User: I have a target, the eCIS core domain-containing protein from Candidatus Methanollivieraceae (possibly one domain of it), and a nanobody to improve against it.
Target: MKILEDTKNLLSPFFPNLNLEEVLLIDGSIIGKVIMTLFGASAITFGDKIYFAERLDQSNFFNMALIGHELVHVEQYKKLGMVRFLIRYLLEFVVNLRKERTCRKAYMAISFEREAYQTEEMIFDLLISSELPRPEQ
Starting nanobody: QVQLQESGGGLVQPGGSLRLSCAASGFTLDDYNMRWYRQAPGEEREFVAFIMWRSGFTNYADSVKGRFTISRDNGKNTLYLQMNSLKPEDTAVYFCVAYDENFNASWGQGTQVTVSS

Backbone model:
């Protein structure tokens, strides 16, 4: 499935150089379920395809922010190319695994993943500031 | 019905440590984005720490990086804030907040932290 119009409108300011129409979302995927089991991650990206473990409801604001997370990976693939991105990703994971002793912690420390999580938080902050009551002073 | 209750606040000397707890009922913590905020008298509410839904990704305000650690224990359905190297400027009421998938915020009642010699 493709990214829905409301989700594109939210996310396009974060990705001015990315054609969001070319991105494919694949939910309920076996690949996504394996990654969730190993790392606790809800999605994984290869090139311009994003695989989700569960059925994806794009009206859910958590999922809009998660799509934004994975779009950071789409940009990283475009900047480095598939081979260099995957090699650097795997090397960082292996180095982190020797230090952290768990797949989840090793995954969370990967520089590519930290960049994506920082963007996901920024999108979440935008959503709560525009849709929810502000915290009281 | 989502309910949050903070505890663990108190009076501590500068350089001391406290661990705040936020016990949740009516929901499972890993289904929510969780934050700690603080508010000193006469000040606006300030972001302190964030832990992201299911992933466990964390981020902090610059003023507390390296000193505070947010964590959760899903078995106890409890969010924590470990506060080390406390300073007088950390004196505030600390609140935990849960944000659901529709951005509804559920606030705790707050716990007072006072850092004074």
């Amino acid at each position: 499935m493709k990214i829905l119009e409301d989700t594109k409108n939210l996310l396009s300011p974060f990705f001015p150089n990315l054609n969001l129409e070319e991105v494919l979302l694949i939910d309920g995927s076996i690949i996504g379920k394996v990654i969730m089991t190993l790392f606790g991650a809800s999605a994984i990206t290869f090139g311009d395809k994003i695989y989700f473990a569960e059925r994806l409801d794009q009206s859910n604001f958590f999922n809009m922010a998660l799509i934004g997370h994975e779009l950071v990976h789409v940009e990283q693939y475009k900047k480095l190319g598939m081979v260099r991105f995957l090699i650097r990703y795997l090397l960082e994971f292996v180095v982190n695994l020797r230090k952290e002793r768990t797949c989840r912690k090793a995954y969370m420390a990967i520089s590519f993943e930290r960049e994506a999580y920082q963007t996901e938080e920024m999108i979440f902050d935008l959503l709560i500031s525009s849709e929810l009551p502000r915290p009281e002073q | 019905q989502v309910q949050l209750q903070e505890s663990g606040g108190g009076l501590v000397q500068p350089g001391g440590s406290l661990r705040l707890s936020c016990a949740a009922s009516g929901f499972t913590l890993d289904d929510y984005n969780m934050r700690w905020y603080r508010q000193a008298p006469g000040e606006e509410r300030e972001f302190v720490a964030f832990i992201m839904w299911r992933s466990g990704f964390t981020n902090y305000a610059d003023s507390v990086k390296g000193r505070f650690t947010i964590s959760r224990d899903n078995g106890k359905n409890t969010l924590y804030l470990q506060m080390n190297s406390l300073k007088p400027e950390d004196t505030a009421v600390y609140f935990c907040v849960a944000y659901d998938e529709n951005f509804n915020a559920s606030w705790g009642q707050g716990t007072q932290v006072t850092v004074s010699s």
Where does the nanobody sit?

Model: Mostly on target helices, around F61, F62, Y117, E120, E121, F124 and I128, with nearby loops adding N60, R134 and P135. Numbering runs sequentially along each chain. The nanobody's F50, Y99 and F103 pack on the target's F124, its F57 packs on M108, Y117 and Q118, and its R35 forms a salt bridge with E121 and D125. Every structure and binding effect discussed here is computed, not measured at the bench.

User: Start with CDR3. What does F103 touch, and what happens with F103->W?

Model: F103 packs on the target's F61, F124, L127, I128 and E131. The mutant is expected to be a weaker binder, so the starting design remains the incumbent. The model gives W103 no reliable placement. The larger ring system may simply fit less well than phenylalanine among these side chains.

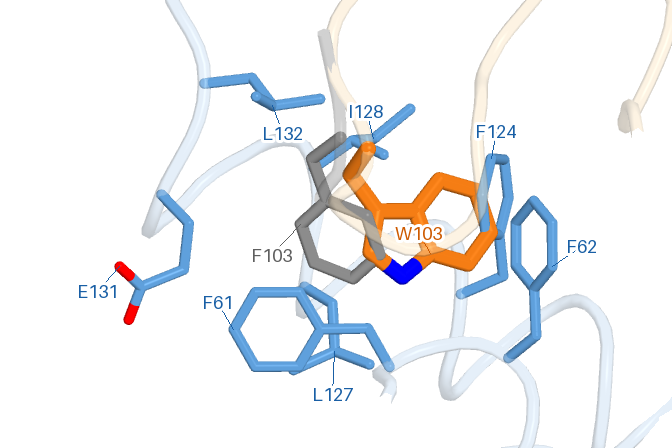
F103->W near the target's F61, F62, F124, L127 and I128, with the old side chain gray, the new one orange and target residues blue; the mutant is laid onto the earlier pose. These views use one predicted model apiece and draw its polar contacts as dashes; the discussion ignores those that don't recur across predictions.

User: Next is a double mutant, F57->W + N102->D. F57 is in CDR2 and N102 in CDR3.

Model: F57 lies against the target's M108, Y117 and Q118, while N102 only grazes F61. Together the substitutions are predicted to diminish binding, and the incumbent stays. Neither new side chain has a dependable modelled position, and the pair cannot show which one does the harm.

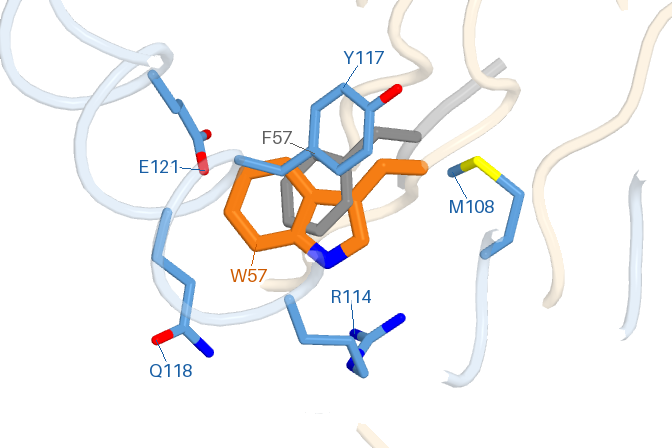
F57->W beside the target's M108, R114, Y117, Q118 and E121, laid onto the earlier pose.

User: What about F57->L alone? That keeps the position greasy but removes the ring.

Model: The same contacts with M108, Y117 and Q118 are at stake. This mutant, too, is expected to be a weaker binder, and F57 is retained. L57 has no trustworthy pose, but a likely reason is that leucine lacks the aromatic face that phenylalanine offers Y117.

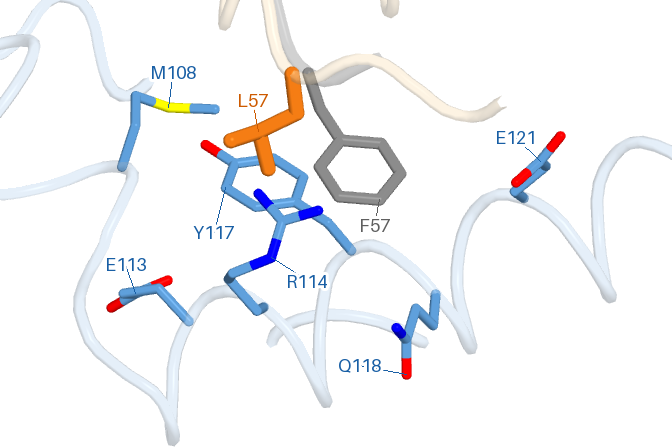
F57->L beside the target's M108, R114, Y117, Q118 and E121, laid onto the earlier pose.

User: Back in CDR3, D100 makes only marginal contact with the target's F62. Does D100->V change anything?

Model: Yes: it is predicted to diminish binding, so D100 stays in the incumbent. V100 is not placed with confidence, and so slight an original contact doesn't explain the loss.

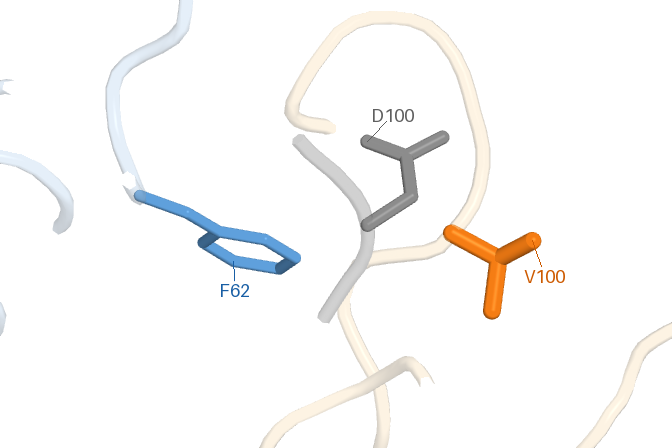
D100->V near the target's F62, laid onto the earlier pose.

User: And F57->R, which puts a positive charge where the ring packs on M108, Y117 and Q118?

Model: The prediction is a weaker binder, and the incumbent is unchanged. No firm position emerges for R57. A charged, flexible chain probably replaces the aromatic packing poorly.

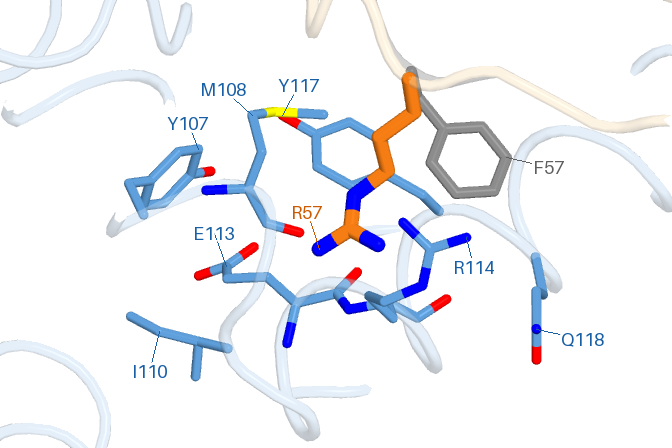
F57->R near the target's Y107, M108, R114, Y117 and Q118, laid onto the earlier pose.

User: Now N102->Y, at the CDR3 residue that just brushes F61.

Model: This substitution is predicted to boost binding by a large margin, and the mutant becomes the incumbent. Y102 now packs on the target's P135. Its aromatic ring plausibly gives this loop a nonpolar surface that asparagine could not.

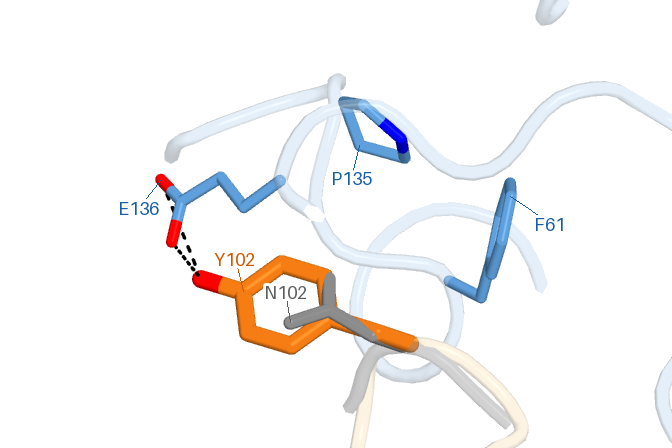
N102->Y near the target's F61, P135 and E136.

User: With Y102 in place, consider CDR2's W53, which packs on the target's F62. What does W53->V do?

Model: It is expected to be a weaker binder, so W53 stays. V53 scarcely reaches F62. Elsewhere, the binder's R54 gains a salt bridge with E120, but Y102 loses its packing on P135 and F103 loses a backbone H-bond to R134. Valine is probably too small to cover F62 well.

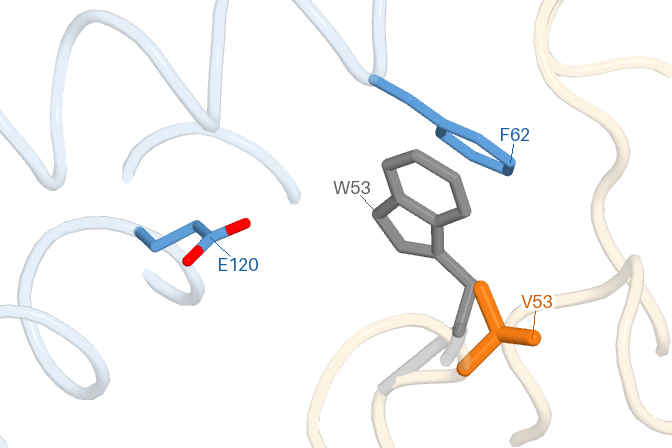
W53->V near the target's F62 and E120.

User: F50->K is also in CDR2. What is there to lose?

Model: F50 packs on the target's E121 and F124. The lysine mutant is predicted to be a far weaker binder, and the incumbent holds. K50 is not confidently positioned. Any attraction to the acidic E121 apparently fails to make up for the lost aromatic packing on F124.

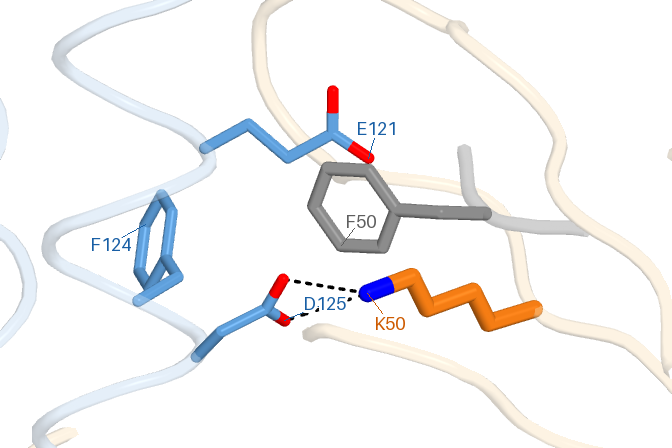
F50->K near the target's E121, F124 and D125.

User: N104 hydrogen-bonds to the target's R134. Would N104->D, with its negative charge, suit that arginine?

Model: The prediction says otherwise: binding is expected to be far weaker, and N104 is kept. D104 has no well-defined pose. Opposite charges should attract here, so the contacts leave this result unexplained.

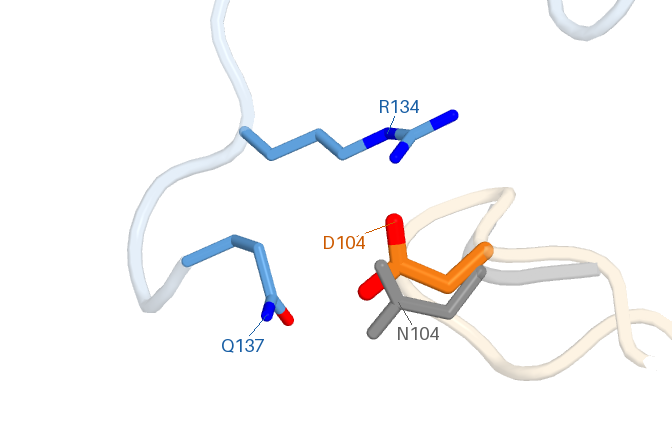
N104->D near the target's R134 and Q137, laid onto the earlier pose.

User: T58->F, then? T58 has only a glancing contact with the target's R114.

Model: Predicted binding is essentially unchanged, and the incumbent stays as it is. F58 makes no lasting contact with the target, although the binder's R35 gains packing on I128. A side chain that finds no partner would be expected to matter little.

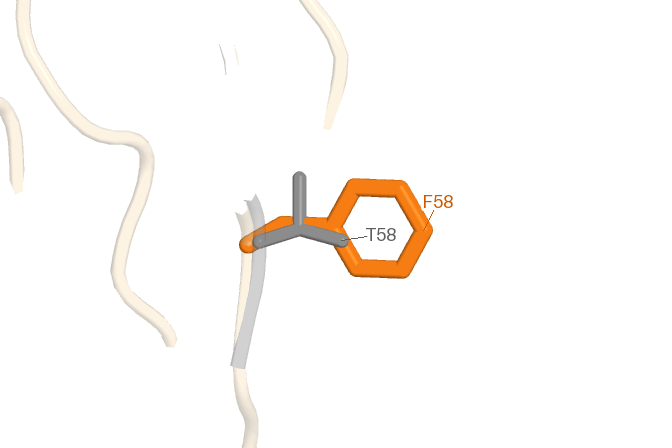
T58->F, with no target residue close enough to be drawn.

User: Another CDR2 pair: S55->G + F57->Y.

Model: S55 packs on the target's Y117 and makes a backbone H-bond to R104. F57 packs on M108, Y117, Q118 and now E121. The double mutant is expected to be a far weaker binder, so neither substitution is carried forward. Both new residues lack a reliable placement, and the damage can't be assigned to either one.

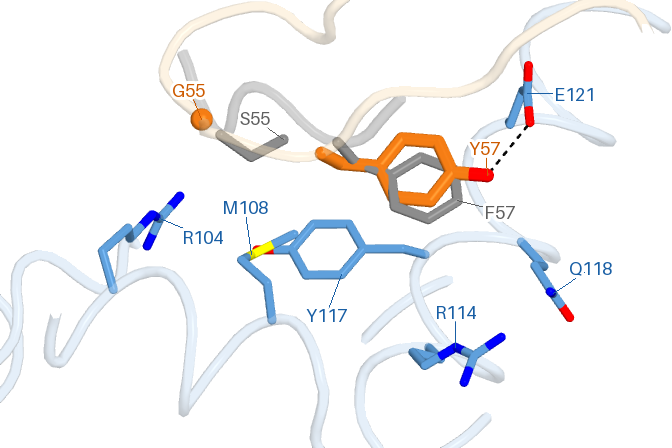
S55->G + F57->Y near the target's R104, M108, Y117, Q118 and E121.

User: Return to W53, still packed on F62. What if it becomes arginine, W53->R?

Model: The mutant is predicted to be a far stronger binder and takes over as the incumbent. R53 still packs on F62, even though Y102 loses P135 and F103 loses its backbone H-bond to R134. A positive charge may suit the acidic surroundings, which include E120, but no salt bridge is seen, so the size of the gain is not fully explained.

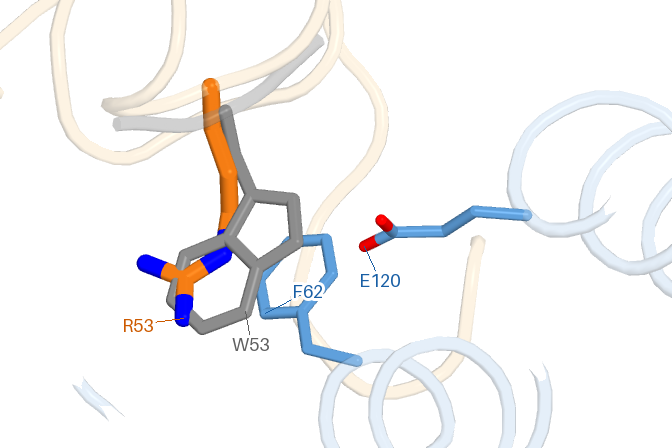
W53->R near the target's F62 and E120.

User: On that background, try F57->L + N59->Y.

Model: F57 packs on the target's M108, Y117, Q118 and E121, and N59 both packs on and hydrogen-bonds to E121. Changing both is predicted to diminish binding severely, and the incumbent stands. Neither replacement is placed with confidence. Losing the ring at 57 may contribute, as F57->L alone is also unfavorable in the starting design, but the share due to N59->Y is unknown.

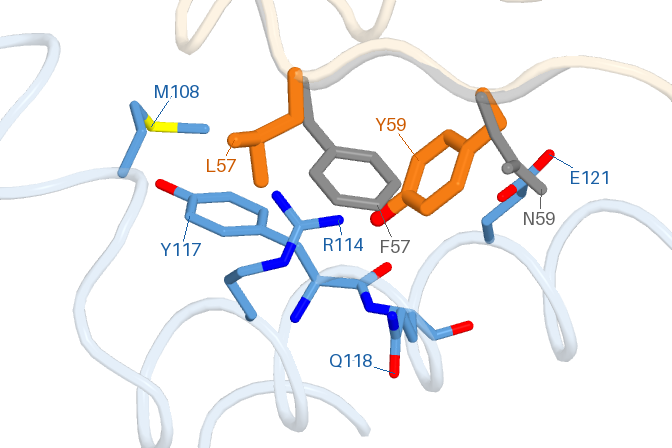
F57->L + N59->Y near the target's M108, R114, Y117, Q118 and E121, laid onto the earlier pose.

User: M52->W + F103->Y changes one residue in CDR2 and one in CDR3. What do the originals hold?

Model: M52 packs on the target's Y117, E120 and E121; F103 packs on F61, F62, F124, L127 and I128. The pair is expected to be a weaker binder, leaving the incumbent in place. Yet W52 adds F124 to its contacts, and Y103 keeps all of F103's. Nearby, S55 trades its packing on Y117 for an H-bond, and E101 gains a backbone-to-backbone H-bond with F62. F57 picks up R114 but loses Q118 and E121, which may be part of the cost. The separate effects remain unknown.

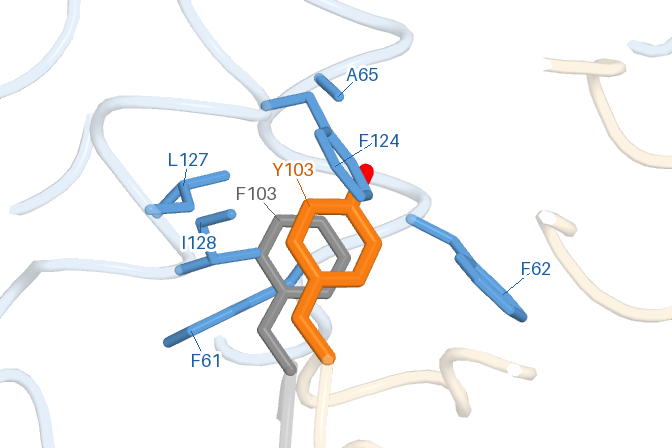
F103->Y, from the M52->W + F103->Y mutant, near the target's F61, F62, F124, L127 and I128.

User: D31->S + F57->Y joins CDR1 to CDR2. D31 barely meets F62, while F57 still packs on M108, Y117, Q118 and E121.

Model: Together they are predicted to boost binding, a clear gain, and this mutant becomes the incumbent. S31 touches F62 as lightly as before. Y57 keeps every F57 contact and adds an H-bond to E121. Y32 now packs on F62, while Y102 packs on P135 and makes a backbone H-bond to R134. The tyrosine's extra polar contact is a plausible contributor, but D31->S is not tested separately.

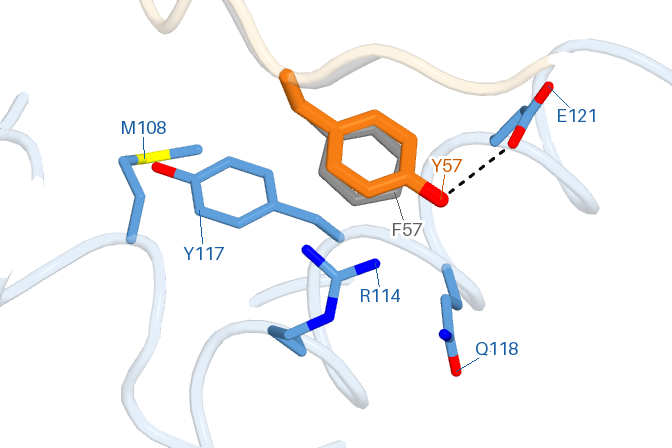
F57->Y, from the D31->S + F57->Y mutant, near the target's M108, R114, Y117, Q118 and E121.

User: Does Y102 need its ring? Take Y102->L.

Model: Y102 packs on the target's F61 and P135, besides its backbone H-bond to R134. The leucine mutant is expected to be a far weaker binder, and Y102 stays. L102 has no settled pose. Leucine is nonpolar too, so the likely loss is the broad aromatic surface.

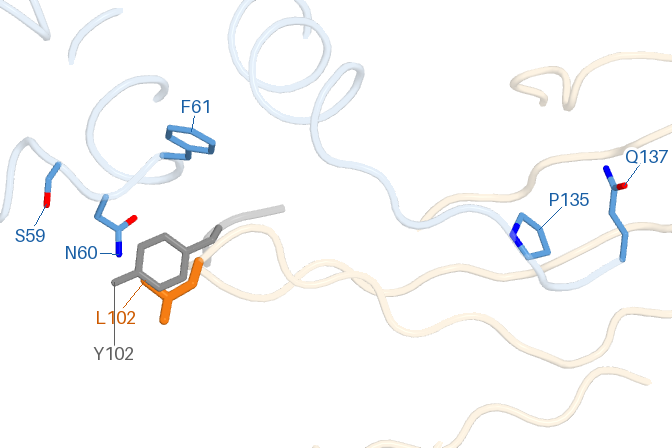
Y102->L near the target's S59, N60, F61, P135 and Q137.

User: And Y57->I + Y102->N, which removes both tyrosines?

Model: Y57 has its packing on M108, Y117, Q118 and E121 plus the H-bond to E121; Y102 has F61, P135 and R134. The double mutant is predicted to be a far weaker binder, so the incumbent keeps both tyrosines. Neither new side chain is modelled reliably. Loss of aromatic contact fits the result, but the two contributions cannot be separated.

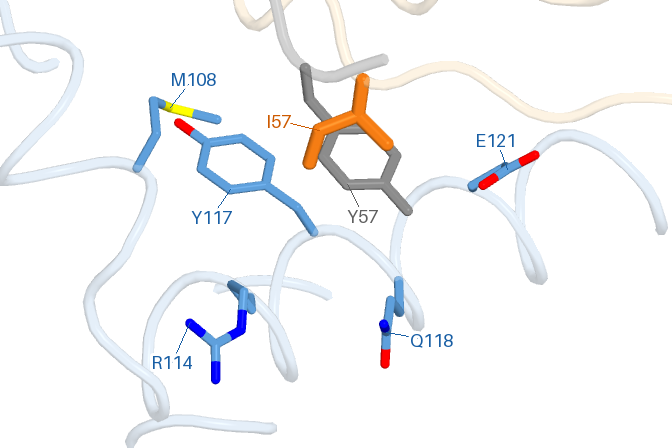
Y57->I, from the Y57->I + Y102->N mutant, near the target's M108, R114, Y117, Q118 and E121.

User: Which design is best overall?

Model: The incumbent carrying D31->S, W53->R, F57->Y and N102->Y. It is predicted to bind far more strongly than the start, with a confidently modelled interface.
Final nanobody: QVQLQESGGGLVQPGGSLRLSCAASGFTLDSYNMRWYRQAPGEEREFVAFIMRRSGYTNYADSVKGRFTISRDNGKNTLYLQMNSLKPEDTAVYFCVAYDEYFNASWGQGTQVTVSS

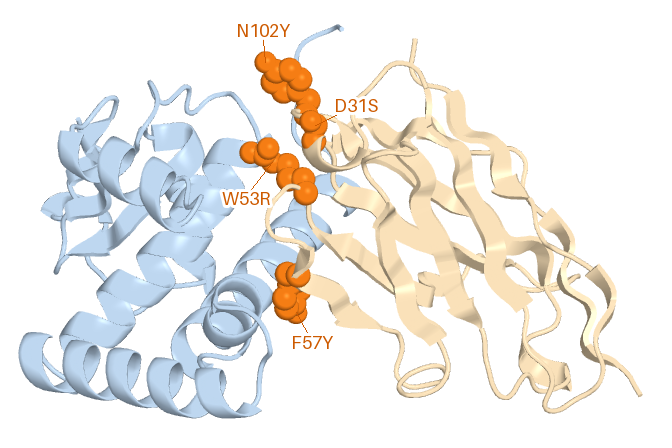
The whole final complex, with the target pale blue, the nanobody pale orange and the side chains that differ from the start as orange spheres.

User: What, then, does this target want from a binder?

Model: The predictions favor aromatic side chains at several positions. Position 102 favors tyrosine against F61 and P135; asparagine and leucine both fare much worse. Position 57 favors a phenylalanine or tyrosine ring over M108, Y117 and Q118. Leucine and arginine are unfavorable there, and tryptophan is doubtful because it was only paired with another change. Tyrosine's advantage over phenylalanine is likewise unproven, since its results come from pairs that point in opposite directions.

Position 50 favors phenylalanine over lysine against F124, and 103 favors phenylalanine over the bulkier tryptophan; tyrosine at 103 is unresolved. At 53, arginine that still covers F62 is preferred to tryptophan, and valine is worse than tryptophan. Keep N104 near R134 and D100 near F62, though the contacts don't explain why their replacements fail.

R35, facing the acidic E121 and D125, looks worth preserving, but no substitution tests it. S55 and N59 also make useful-looking contacts, with only paired changes as evidence. Position 58 appears tolerant of phenylalanine. Above all, avoid trading the central aromatic packing for charge or a smaller side chain, and don't assume that a bigger ring or an opposite charge will help.